# Side-chain substitutions in a minibinder against a Parcubacteria mRNA interferase

The site on this mRNA interferase from the Parcubacteria group poses a mixed chemical problem. Aromatic and aliphatic side chains lie beside hydroxyls and exposed backbone groups, so a binder must cover nonpolar surface while also satisfying polar atoms. The starting design is a 64-residue minibinder that meets the site with two helices.

Target sequence: MTNKLELQFGDIVWAEFAPSVAHRYQDKRLAVVIQSAKPLEKSRLVTVIPLSSLVEEKGEDDIMIFADLKNKLKQDAIAKVYCISSFDHSRFTKKIGSVSPKVSADIKKYLERHFGI

Starting binder: SEKAKQKELEKLDKQQEKLNKQYDKESAKAEKAGEEFGPGNPAFRKIMDQQNAVVKQQLITLKQ

Predicted complex (target, then binder):
Amino acid sequence: MTNKLELQFGDIVWAEFAPSVAHRYQDKRLAVVIQSAKPLEKSRLVTVIPLSSLVEEKGEDDIMIFADLKNKLKQDAIAKVYCISSFDHSRFTKKIGSVSPKVSADIKKYLERHFGI
Amino acid sequence: SEKAKQKELEKLDKQQEKLNKQYDKESAKAEKAGEEFGPGNPAFRKIMDQQNAVVKQQLITLKQ
């Protein structure tokens, strides 16, 4: 038996946090996976960008994600790149769906531009 | 080198864990004060700026 959840770039996941520990992702929050350590690496961290349904608050560091049948979002969301964070993989309990190839490309281009990668 | 890459990733992981603990501490402090812990909060922004710097280094290192 290995790690329960295999994650890839662009996967949309539920992030569960103990109520007393982290409010960054209030309760259970959706996030987009950017990077996950491979099983053979010592790191157990998963890097994610949190999603927000408050699309009217979209800023320059936010990426628009329109809800569709493949990503299975209930409503449009923005990816809050400024809040990009890394957490232990145990905090990510369920994969909901994945962003479109276009959104995936937009995220990669954004990361390249803003982080020089 | 590959060994230098792995060593750097391990160092960055420890920094991430420290920042996560700091985030939780400041978040709990804000909650006790009845304040939001978000982009309008200076402590939040300070921690997120540090978090962004570490993530940037992680992504650069992984790309090598």

All structures and binding effects here are model predictions, not experimental observations. Each design carries one substitution and is compared with the baseline, the best design up to that point.

## N52A

N52A, in binder helix 2, lowers predicted affinity. The asparagine forms a hydrogen bond with the backbone of target Y82, which a methyl group cannot do. Losing that bond is a plausible cause, although the variant has no reliable pose to inspect.

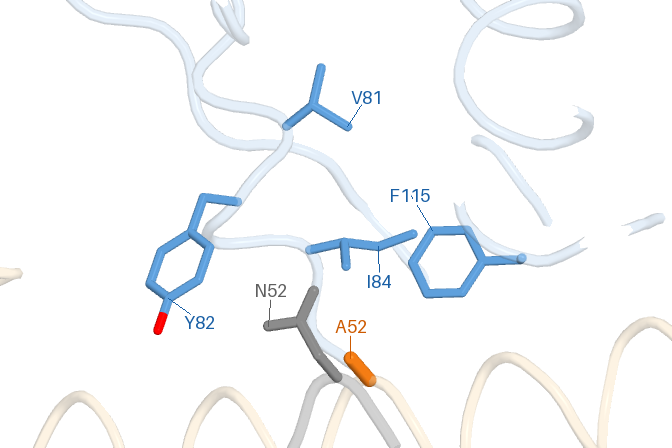
N52A near target V81, Y82, I84 and F115, with the old side chain gray, the new one orange and target residues blue. Dashes in these pictures mark polar contacts in a single prediction; the discussion ignores those that don't recur across predictions.

## M48V

Predicted affinity is lower with M48V, also in helix 2. The long, flexible methionine rests against target Y82 and C83. Valine is nonpolar too, but is shorter and branches close to the backbone, so it probably cannot reach the same surface. Its placement remains uncertain.

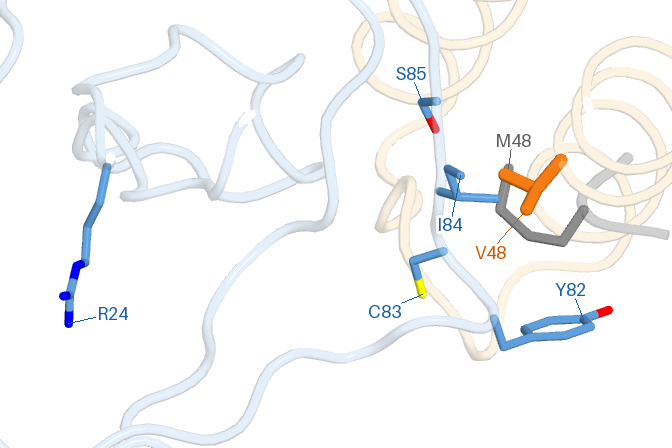
M48V beside target Y82, C83, I84 and S85.

## N52I

N52I is predicted to be damaging. Isoleucine offers more nonpolar bulk than alanine, yet it likewise cannot bond to the target Y82 backbone and yields no dependable pose. Together, the two substitutions suggest that this position needs its polar amide rather than a particular volume.

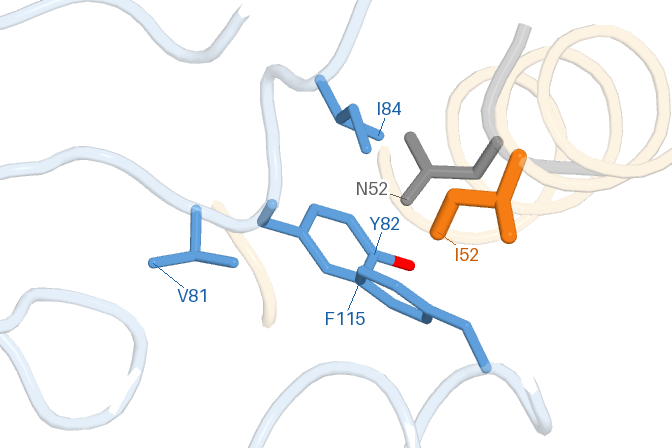
N52I among target V81, Y82, I84 and F115.

## D24V

With D24V in helix 1, predicted affinity is much lower. The aspartate lies against target V21, which might seem to invite a hydrophobic partner, but the variant cannot be placed with confidence. That contact does not explain the loss; the missing charge or valine's weak helix preference may contribute.

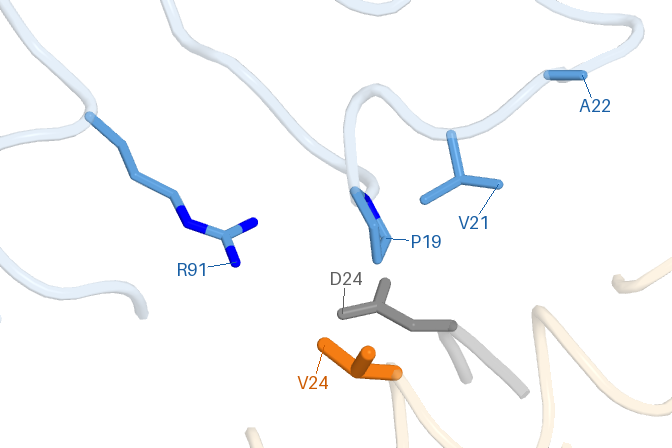
D24V near target P19, V21, A22 and R91.

## K56V

K56V, in helix 2, is predicted to be strongly damaging. The lysine lies against target F115, and its long methylene chain is well suited to covering an aromatic ring. Valine presumably falls short, though no trustworthy pose is available to confirm this.

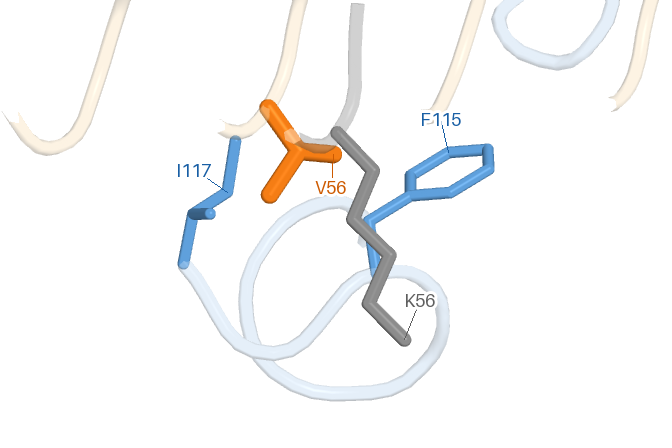
K56V beside target F115 and I117.

## Y23N

Y23N, in helix 1, is predicted to be tolerated, with essentially no change. Neither the tyrosine nor the asparagine holds a consistent target contact in this comparison, which may explain why removing the ring matters so little. The baseline keeps Y23.

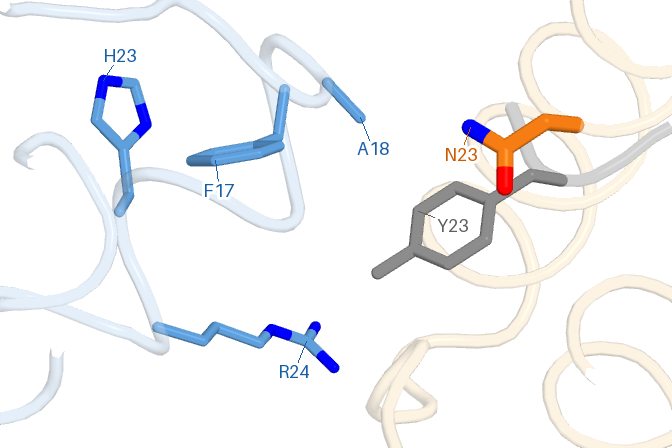
Y23N near target F17, A18, H23 and R24.

## K56D

Predicted affinity falls sharply with K56D, and the binding geometry becomes uncertain. Aspartate replaces the chain that covers target F115 with a short, negatively charged group. Since valine and aspartate differ greatly in polarity but fare alike, lost length or lost positive charge is the likelier common cause.

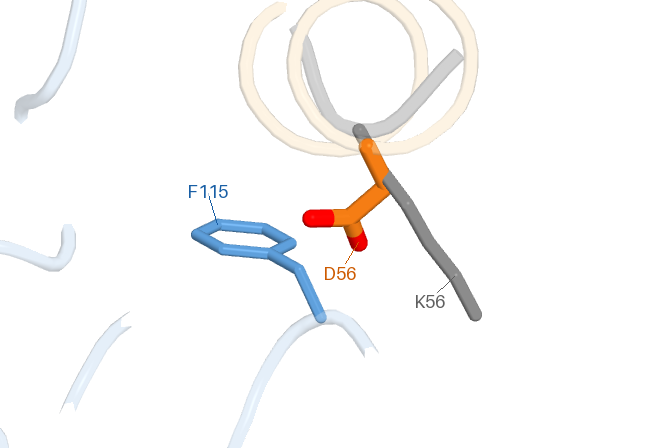
K56D beside target F115, with the variant laid onto the earlier design's pose.

## Q51L

The helix 2 substitution Q51L gives lower predicted affinity. Glutamine sits against target S85, on a strand bearing adjacent serine hydroxyls. Leucine has similar bulk but no hydrogen-bonding groups and may suit this polar patch poorly. The variant has no well-defined pose.

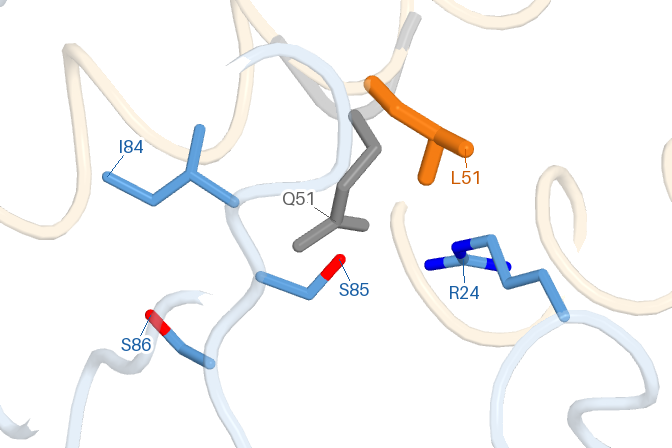
Q51L near target R24, I84, S85 and S86.

## L59K

L59K, late in helix 2, is predicted to be severely damaging. The leucine makes a hydrophobic contact with target I117. Lysine would bring a charge to this nonpolar surface, probably at a high desolvation cost, although its position cannot be established.

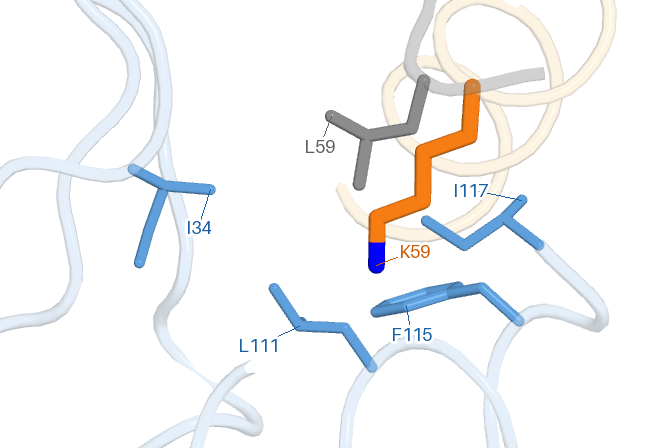
L59K among target I34, L111, F115 and I117, with the variant laid onto the earlier design's pose.

## E31A

Predicted affinity is higher with E31A in helix 1. The glutamate only grazes target H23, and the alanine has no persistent contact, while binder E17 newly meets target L45. Alanine may stabilize the helix or remove an unproductive charge; the local contacts do not settle the matter. E31A enters the baseline.

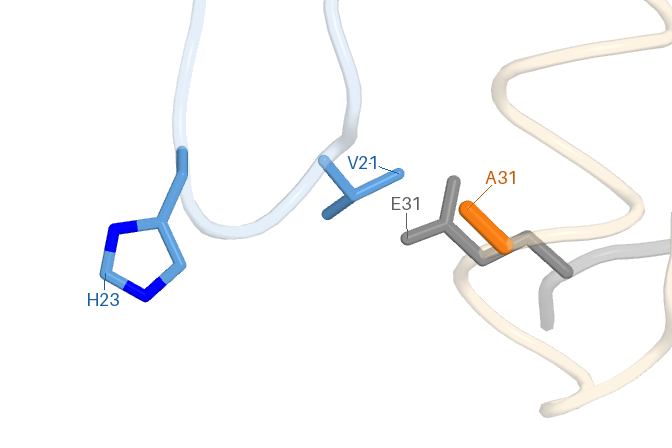
E31A near target V21 and H23.

## N20S

N20S, in helix 1, is predicted to be advantageous. Serine preserves the asparagine's hydrogen bond to the target S86 backbone but gives up contact with target F87. Binder Q51 trades its packing on target S85 for a hydrogen bond to S86, and binder Q16 and E17 leave target L45. A smaller polar residue may let the helices settle more favorably against the strand. The baseline now carries E31A and N20S.

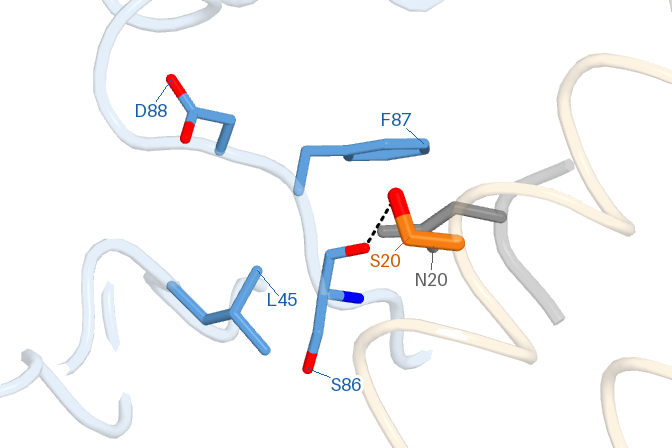
N20S beside target L45, S86, F87 and D88.

## S20F

At the same position, S20F makes predicted affinity far lower. The ring reaches target F87, D88 and R91 but sacrifices the bond to the S86 backbone. Binder Q16 regains target L45 and binder Q51 bonds to the target S86 backbone, yet binder R45, M48 and D49 all lose contact with target Y82. The added bulk appears to shift the binder away from that loop.

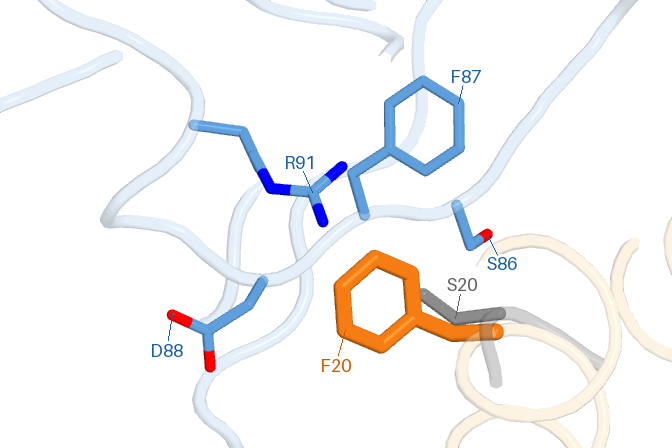
S20F beside target S86, F87, D88 and R91.

## K63I

A large drop in predicted affinity follows K63I, near the end of helix 2. Lysine forms a hydrogen bond with the backbone of target I117, whereas isoleucine merely rests against that residue. The backbone bond from binder R45 to target Y82 disappears, as does the contact of binder E10 with target L40, and binder Q51 rearranges along the strand. Nonpolar contact seems a poor replacement for this polar tether.

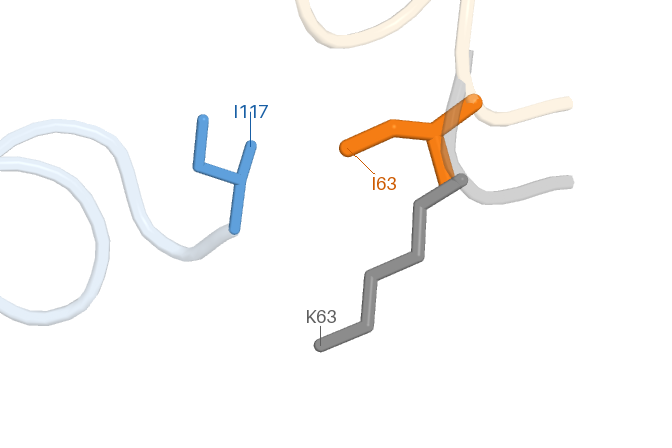
K63I beside target I117.

## D13E

D13E, in helix 1, raises predicted affinity. Aspartate touches target L40 and forms a hydrogen bond with target S43, while the longer glutamate only brushes target S43 and L45. Binder E10 also leaves L40. Elsewhere, binder E17 regains target L45, binder Q51 regains target S85, and binder N52 bonds to target H114. The benefit may come from this resettling or from glutamate's greater helix preference. D13E joins E31A and N20S in the baseline.

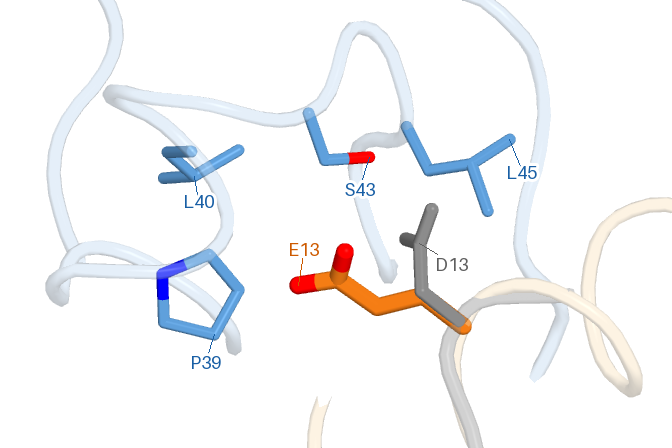
D13E near target P39, L40, S43 and L45.

## D49A

D49A, in helix 2, is predicted to be highly damaging. Aspartate forms a hydrogen bond with target Y82, and alanine makes no lasting contact. Binder R45 also loses its backbone bond to Y82, and binder D24 leaves target P19, while binder E13 replaces E17 against target L45. The carboxylate probably helps hold the neighboring interface in place.

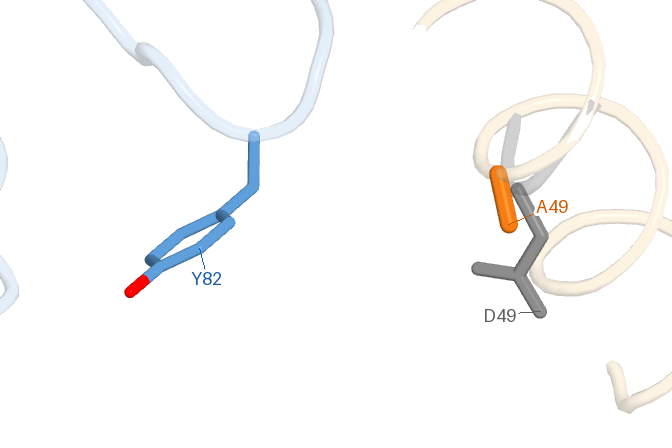
D49A beside target Y82.

## D49S

Predicted affinity is also much lower with D49S. Despite its hydroxyl, serine does not engage target Y82, perhaps because it is too short, and binder R45 and M48 lose that residue too. New contacts from binder S20 to target R91 and binder V55 to target T47 do not compensate. Polarity alone appears insufficient.

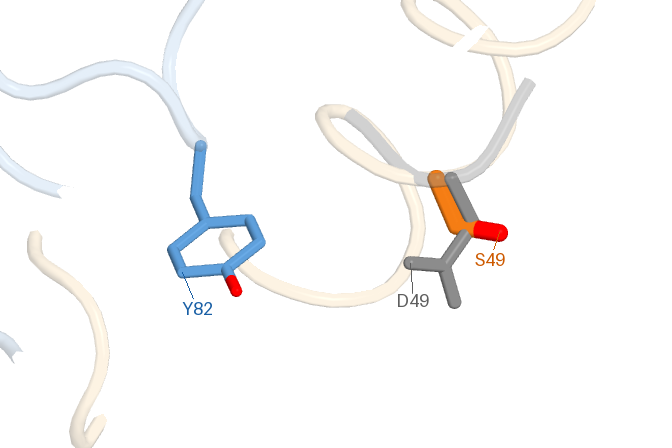
D49S beside target Y82.

## D49V

D49V is predicted to be damaging, though less so than alanine or serine. Valine cannot form the hydrogen bond but stays in slight contact with target Y82, and the bond from binder R45 survives, which may soften the loss. Binder E13 gains contacts with target R44 and L45, while binder K56 loses its bond to the target F115 backbone and its contact with target I117. The baseline keeps D49.

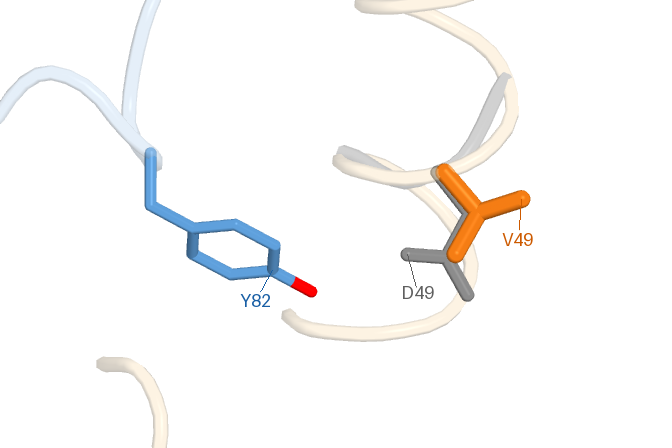
D49V beside target Y82.

## The final design: D13E, N20S and E31A

The best design combines these three helix 1 substitutions. Its predicted affinity is much higher than that of the starting design, and its interface is modelled with confidence.

Final binder: SEKAKQKELEKLEKQQEKLSKQYDKESAKAAKAGEEFGPGNPAFRKIMDQQNAVVKQQLITLKQ

In this model, binder D24 touches target P19 and forms a salt bridge with target R91, offering a possible explanation for the D24V result. Binder Y23 lies against target F17 and F87, and binder A31 against target Y25, although neither had a stable contact when its substitution was assessed. The bond from binder S20 to target S86 is not among the final model's consistent contacts.

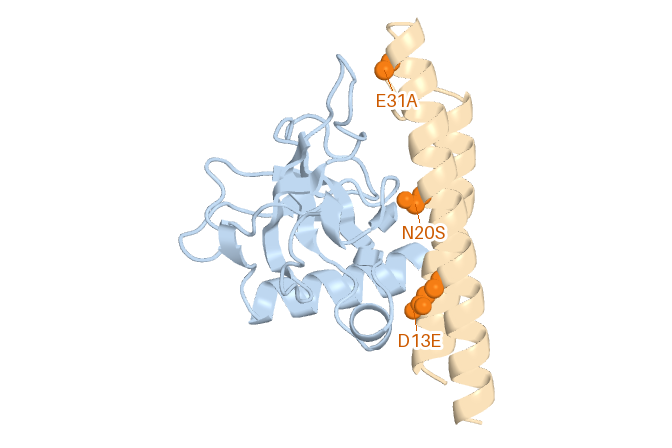
The final complex, with the target pale blue, the binder pale orange and side chains that differ from the start as orange spheres.

## What this target wants from a binder

The predictions favor an interface carried mainly by helix 2. Around target Y82, they call for an aspartate at binder position 49 to bond with the tyrosine, an amide at 52 to meet its backbone, and a long nonpolar side chain at 48. Beside target S85 and S86, they prefer a polar glutamine at binder position 51. Near target F115 and I117, they favor a long lysine at binder position 56, a hydrophobic leucine at 59 and a hydrogen-bonding lysine at 63. Binder Q16, F44, V55 and I60 also contact the target, but their side chains are not varied here.

On helix 1, the models prefer glutamate at 13, a small polar residue at 20, aspartate at 24 and alanine at 31. They disfavor bulk at 20, shorter side chains at 48 or 56, a positive charge at 59, and nonpolar replacements at 24, 49, 51, 52 or 63. Added contacts are not expected to help when they come at the cost of the hydrogen bonds around target Y82.